# Designing a minibinder against an SKP1-like protein

Target, an SKP1-like protein from a flowering plant: MSSSSSNNNNESASTNTDETTKNAILRSSDGEIFEVDVKVAMESITIKNIIEEDLETTIIPIPNVTGRVLSKVIEFCKEHVKARAEVDADVSEKNIKEFDKEFVNADYSQLLNYALAANYLHIEELLELTCQAIADKIKDKTVEEVRDIFGIKNDFEPHEEEALRRENQWVFE

Starting binder, 78 residues: MELDIKSIKKRAKKIVKEMKDNPDPEALKELIKLIGLIILIIVKVQHSAPKDERNEAENLLSSMLELLKKFEKKYNKK

Predicted complex (target, then binder):
Amino acid sequence: MSSSSSNNNNESASTNTDETTKNAILRSSDGEIFEVDVKVAMESITIKNIIEEDLETTIIPIPNVTGRVLSKVIEFCKEHVKARAEVDADVSEKNIKEFDKEFVNADYSQLLNYALAANYLHIEELLELTCQAIADKIKDKTVEEVRDIFGIKNDFEPHEEEALRRENQWVFE
Amino acid sequence: MELDIKSIKKRAKKIVKEMKDNPDPEALKELIKLIGLIILIIVKVQHSAPKDERNEAENLLSSMLELLKKFEKKYNKK
């Protein structure tokens, strides 16, 4: 007399990946791992080229940037992507300007590290921002003061200094 | 975004010419950015480049700082 059998054979062939959650995995020079939205990571032209050339890349090593610096670079990229998504252009410009002002409120060592990372990763907006900030901090200083700030030795001989000065005479004519 | 002394000198010559021909706030901003880039070159190559390349970059920095002081003082009065 009646027997009931329940077979739940659910053959699911669909395993579509949700493209709205794509992330890039970055590894800093000191081994720190960052999972970053691909849109944010592609603010770096260097990273963009790697992603576009190798769709199966799972971890992107960043050999010249420490995790501490890379964290700040990622923060910059996130805020700029966020600001550009703002429909109101006046609000977008205000948000970027306000963020950038606070971002460069940093010491010389930090600004240099951000600028070097921006150059390595080809993030032009960050490079221009940080170079501007460095120059603004030193614009009223003597060359000797700038050397002291950055640990730059003056190892010119007197005659070498004269020759180099002549080489750059075009600046002042 | 080339960070080498040859590219930076080429860019410096262009900026200097613009400042002599038609000094304006935009040329001054470009000079300030150039100074930042020269500092990056010096720091990046300080321990690995030949003395001549390091000296060239440091001398260019000195020249650009003198130029900046000359024109920024003049411009800021306006």

The site is largely helical. Binder helix 2 lies across a hydrophobic target surface that includes Leu112, Leu116, Cys131, Ile134, Ile138 and Phe150. Helix 3 reaches target Lys139, the loop around Asp155 and Phe156, and the C-terminal region, where helix 1 meets target Trp170. All structures and binding effects described here are computed, not measured. Each round alters the baseline, meaning the best binder so far.

Round 1. Serine 63, which rests against target Val171 and Phe172 from helix 3, changes to alanine. Predicted binding is about the same, and the baseline stays. Ala63 keeps only the contact with target Val171, so the serine hydroxyl seems to add little.

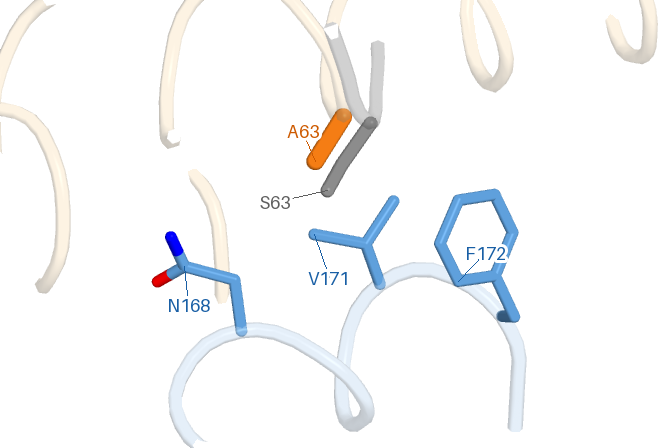
Serine 63 to alanine near target Asn168, Val171 and Phe172, with the old side chain gray, the new one orange and target residues blue. The close-ups each come from a single predicted structure, whose polar contacts are dashed; only those that persist from model to model count as bonds in the text.

Round 2. Lysine 13 in helix 1 changes to leucine, and leucine 68 in helix 3 to aspartate. The originals touch target Trp170 and Lys139, respectively. Computed binding holds level, and neither change is kept. Leu13 still meets the tryptophan, suggesting that either side chain can cover it, while Asp68 only grazes the target lysine and forms no salt bridge.

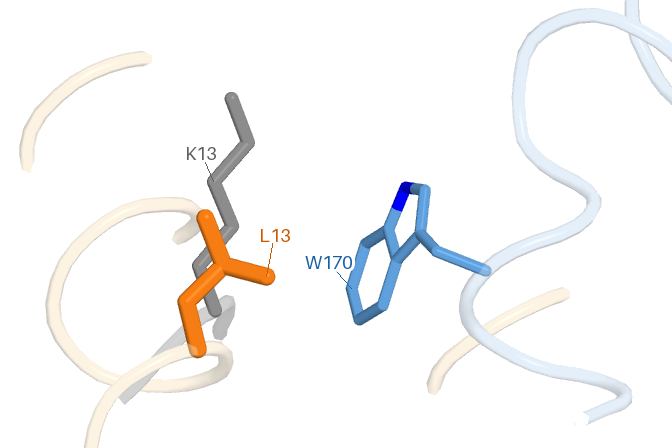
Lysine 13 to leucine beside target Trp170.

Round 3. Glutamine 46 in helix 2 changes to arginine, and leucine 65 in helix 3 to isoleucine. The glutamine brushes target Phe150, Gly151 and Ile152, and the leucine sits against target Ile138. The pair comes out behind in the prediction and is dropped. Both new side chains make only faint contact, and binder Ile35 loses target Ala135. Looser packing may be responsible, though neither change can be singled out.

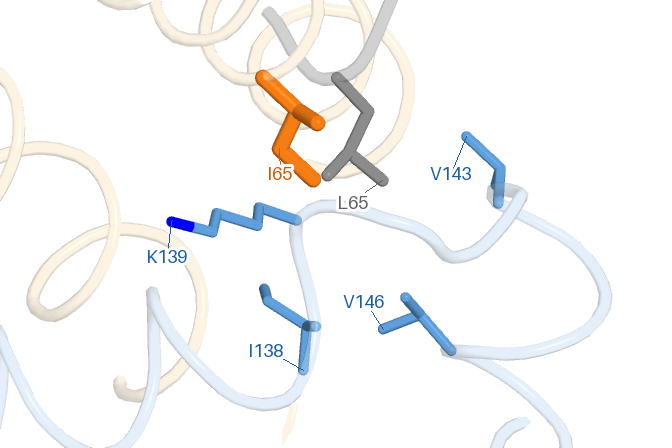
Leucine 65 to isoleucine among target Ile138, Lys139, Val143 and Val146.

Round 4. Lysine 33 in helix 2 changes to isoleucine, and asparagine 59 in helix 3 to serine. The lysine forms a salt bridge with target Glu128, while the asparagine touches target Leu164 and hydrogen-bonds to its backbone. Computed binding goes up, and both changes enter the baseline. Ile33 lies against the glutamate, and Ser59 keeps the leucine contact while hydrogen-bonding to target Asn168. Either could account for the gain.

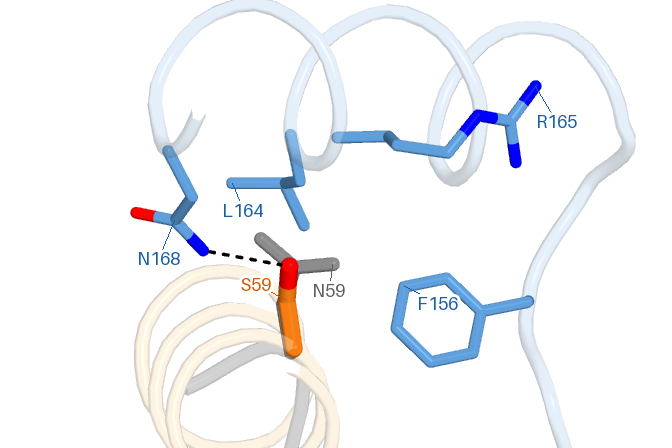
Asparagine 59 to serine near target Phe156, Leu164, Arg165 and Asn168.

Round 5. Alanine 12 in helix 1 changes to tyrosine, and valine 43 in helix 2 to methionine. The alanine grazes target Trp170, and the valine meets target Leu112 and Phe150. This design is expected to be a much weaker binder and is set aside. Tyr12 finds no stable partner, and Met43 retains only the phenylalanine. One or both larger side chains may fit poorly.

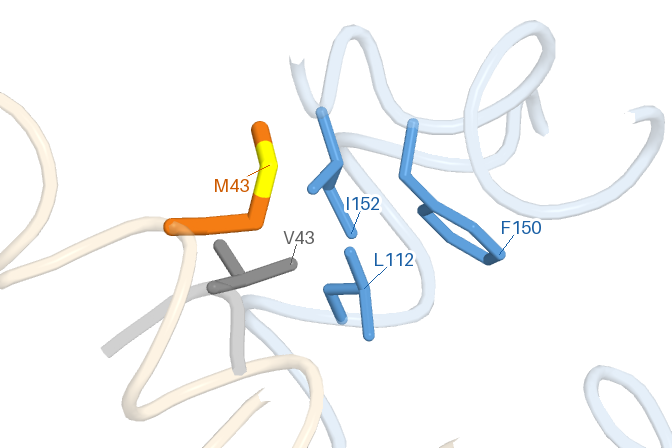
Valine 43 to methionine beside target Leu112, Phe150 and Ile152.

Round 6. Alanine 12, at the edge of target Trp170, changes to leucine, and leucine 37 in helix 2, against target Leu127 and Cys131, to valine. The prediction hardly moves, so the baseline stands. Leu12 settles onto the tryptophan as binder Val16 loses it, and Val37 reaches only the cysteine. Gains and losses may cancel.

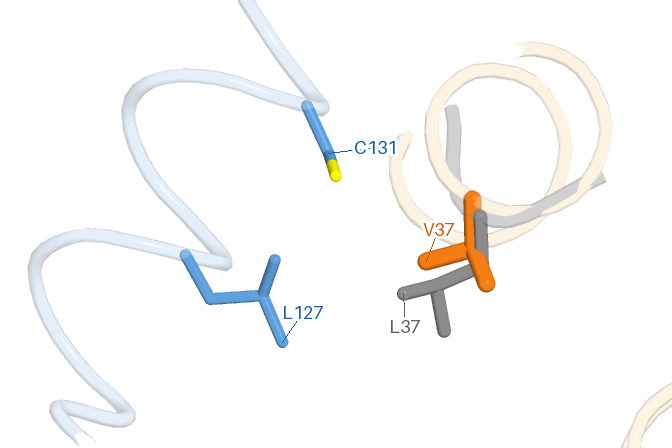
Leucine 37 to valine next to target Leu127 and Cys131.

Round 7. Isoleucine 39, which nestles against target Ile134, Ile138 and Phe150 from helix 2, changes to glutamate. Computed binding goes down sharply, and isoleucine stays. Glu39 still reaches target Ile134 and Phe150 but loses Ile138. The likely cost is stripping water from a carboxylate among hydrophobic neighbors that cannot compensate for its charge.

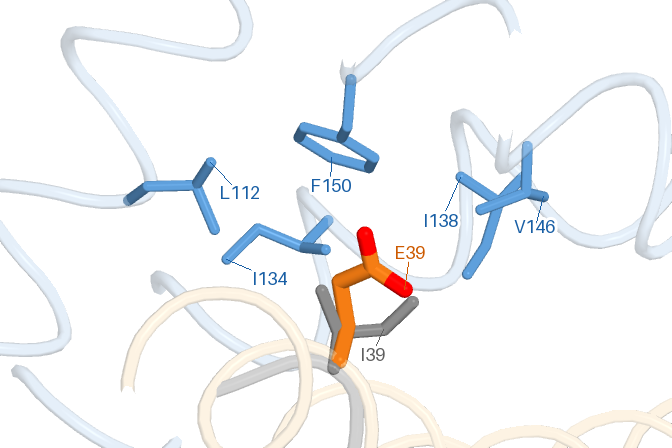
Isoleucine 39 to glutamate among target Leu112, Ile134, Ile138, Val146 and Phe150.

Round 8. Lysine 29 in helix 2, which has no lasting target contact, changes to arginine, and leucine 65, against target Ile138, to phenylalanine. Predicted binding is weaker, and both are discarded. Arg29 gains a salt bridge with target Glu128, and Phe65 touches target Ile138, Lys139 and Val146. These additions do not explain the decline, although binder Leu40 losing target Cys131 could signal a disturbed fit.

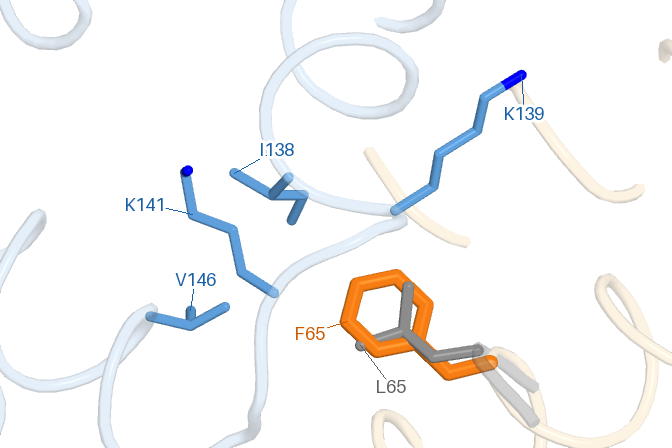
Leucine 65 to phenylalanine near target Ile138, Lys139, Lys141 and Val146.

Round 9. Lysine 44, a helix 2 residue without a consistent target partner, changes to methionine. The design comes out ahead in the prediction and becomes the baseline. Met44 lies against target Leu116. A flexible nonpolar chain probably suits this hydrophobic spot better than a charged one.

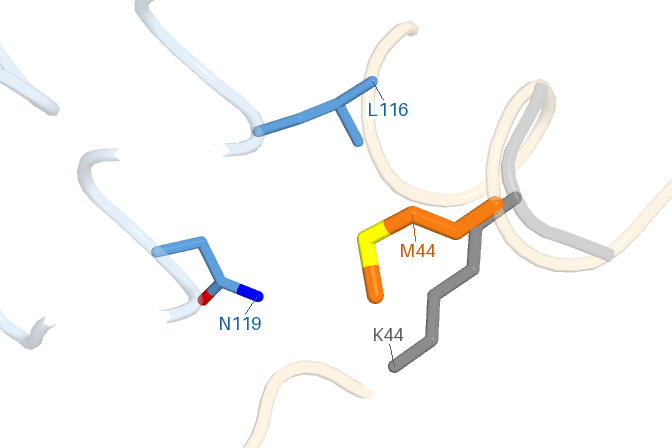
Lysine 44 to methionine beside target Leu116 and Asn119.

Round 10. Asparagine 55 in helix 3, which touches target Phe156, changes to phenylalanine. Computed binding is essentially unchanged, and asparagine is retained. The ring spreads over target Phe156, Ala163 and Leu164, and the contacts do not show why this wider coverage brings no benefit.

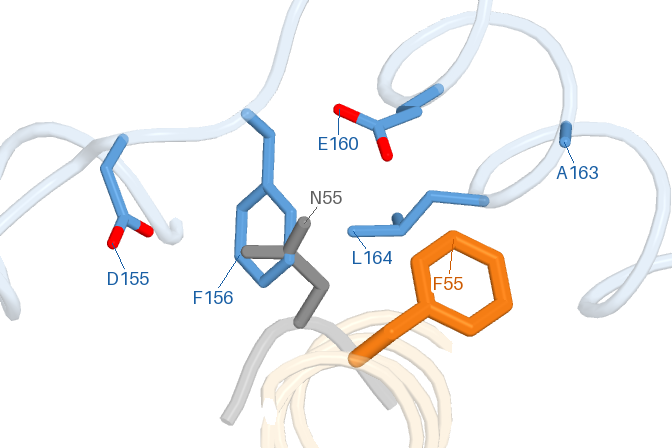
Asparagine 55 to phenylalanine near target Phe156, Ala163 and Leu164.

Round 11. Methionine 44, against target Leu116, changes to glutamine, and arginine 54 in helix 3, salt-bridged to target Asp155, to asparagine. Predicted binding is far weaker, so the baseline holds. Gln44 still meets the leucine, while Asn54 has no steady partner. The broken salt bridge, a polar amide on a hydrophobic surface, or both could be at fault.

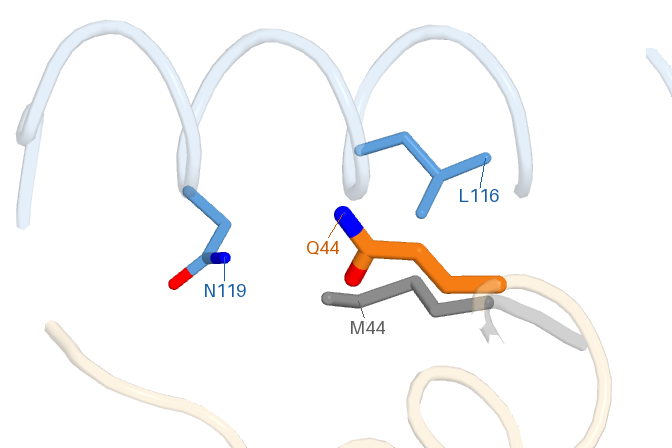
Methionine 44 to glutamine beside target Leu116 and Asn119.

Round 12. Isoleucine 33, lying against target Glu128, changes back to lysine. The reversal comes out far behind in the prediction and is rejected. Lys33 restores the salt bridge, but an exposed ion pair competes with water and may be worth less than isoleucine's packing. This single change suggests that Ile33 contributes to the gain in round 4.

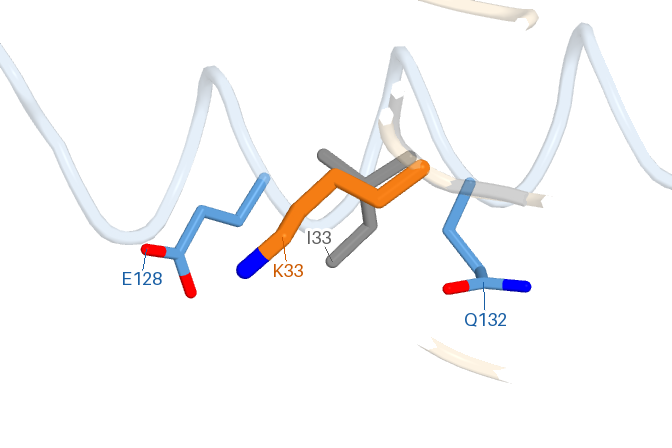
Isoleucine 33 to lysine next to target Glu128 and Gln132.

Round 13. Valine 16 in helix 1, touching target Trp170 and Val171, changes to isoleucine, and asparagine 55, against target Phe156, to lysine. The design is expected to bind about as well as the baseline and is not adopted. Ile16 keeps the same partners. Lys55 forms salt bridges with target Asp155 and Glu160, but binder Lys51 loses its hold on that aspartate, so one lysine may simply replace the other.

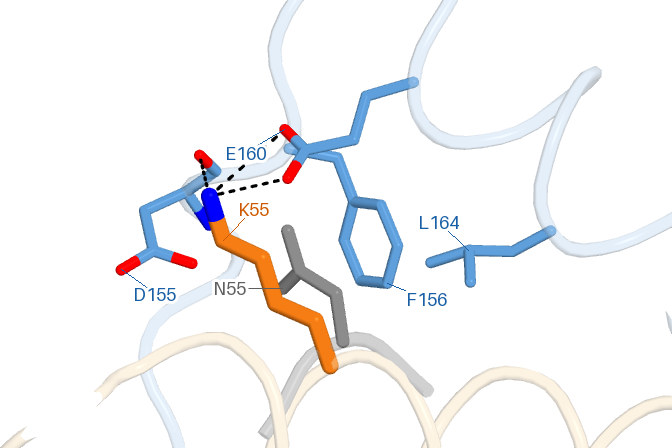
Asparagine 55 to lysine among target Asp155, Phe156, Glu160 and Leu164.

Round 14. Leucine 61 in helix 3, in glancing contact with target Val146, changes to isoleucine. Computed binding goes down, and leucine remains. Ile61 makes no persistent target contact. So small a loss explains little, though a beta-branched side chain may sit less comfortably in this helix.

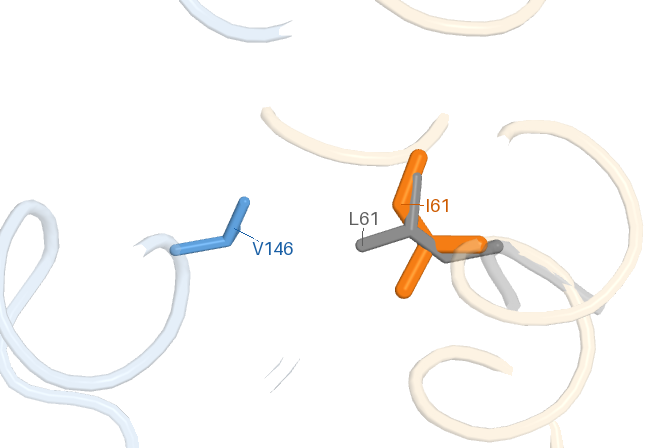
Leucine 61 to isoleucine near target Val146.

Round 15. Two helix 2 residues change, isoleucine 32 to lysine and leucine 37 to lysine. The isoleucine touches target Gln132, and the leucine target Leu127 and Cys131. The result is expected to be a stronger binder and becomes the baseline. Lys32 runs along target Gln132 and Ala135 to a salt bridge with Asp136. Lys37 keeps target Leu127 and pairs with target Glu124. Each seems to combine nonpolar contact with charge pairing, but their separate contributions are unknown.

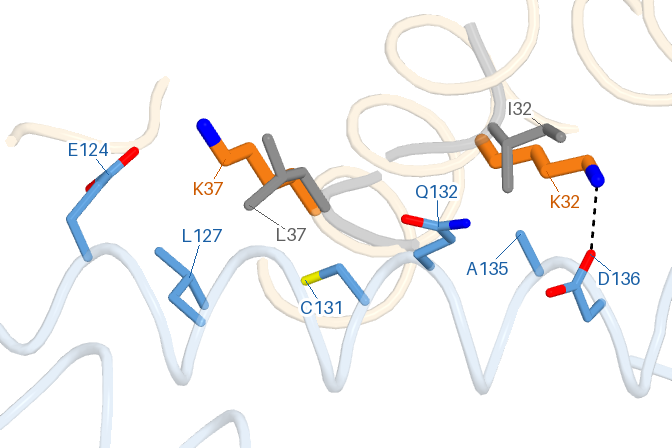
Isoleucine 32 to lysine and leucine 37 to lysine, with target Glu124, Leu127, Cys131, Gln132, Ala135 and Asp136.

Round 16. Glutamate 58 in helix 3, which forms a salt bridge with target Arg147 and touches target Ile152 and Phe156, changes to isoleucine. Predicted binding stays level, and the change is not kept. Ile58 contacts the same residues, so nonpolar packing may offset the lost charge pair.

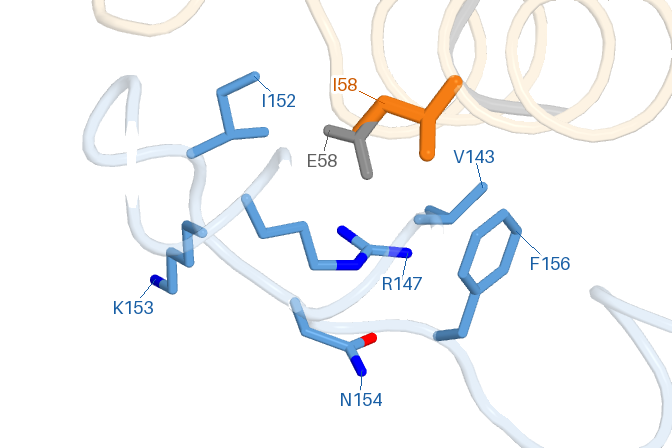
Glutamate 58 to isoleucine near target Arg147, Ile152 and Phe156.

The best design is the one from round 15, and its predicted binding is far stronger than that of the start, with a confidently modelled interface. It carries isoleucine 32 to lysine, lysine 33 to isoleucine, leucine 37 to lysine, lysine 44 to methionine and asparagine 59 to serine.

Final binder: MELDIKSIKKRAKKIVKEMKDNPDPEALKELKILIGKIILIIVMVQHSAPKDERNEAESLLSSMLELLKKFEKKYNKK

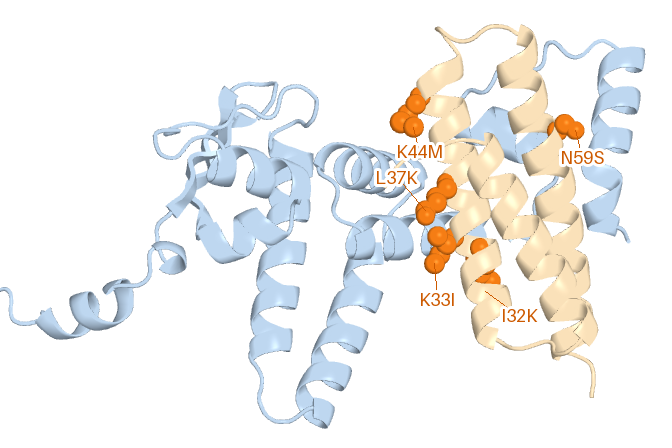
The final complex, with the target pale blue, the binder pale orange and side chains that differ from the start as orange spheres.

Against this target, the predictions favor a nonpolar face on binder helix 2, with Ile39 against target Phe150, Leu40 against target Ala115, Val43 against target Leu112 and Met44 against target Leu116. Single changes support isoleucine over glutamate at 39, methionine over lysine at 44, and isoleucine over lysine at 33, even beside a target glutamate. Lysines at 32 and 37, favored as a pair, reach the acidic target residues bordering this surface.

On helix 3, the favored design offers basic Lys51 and Arg54 to target Glu160 and Asp155, and a small hydrogen-bonding Ser59 to target Asn168, although none of these is tested alone. Leucine is preferred to isoleucine at 61 and looks safest at 65, where both replacements belong to pairs with weaker predicted binding. Binder positions 13, 16, 55, 58, 63 and 68 appear tolerant of the changes tried.

The predictions argue against burying a charge at binder position 39, enlarging 12 and 43 together, or giving up Met44 and Arg54 together. They also caution against judging a change by its new contacts alone, since an added salt bridge or a larger ring can leave computed binding level or accompany a fall.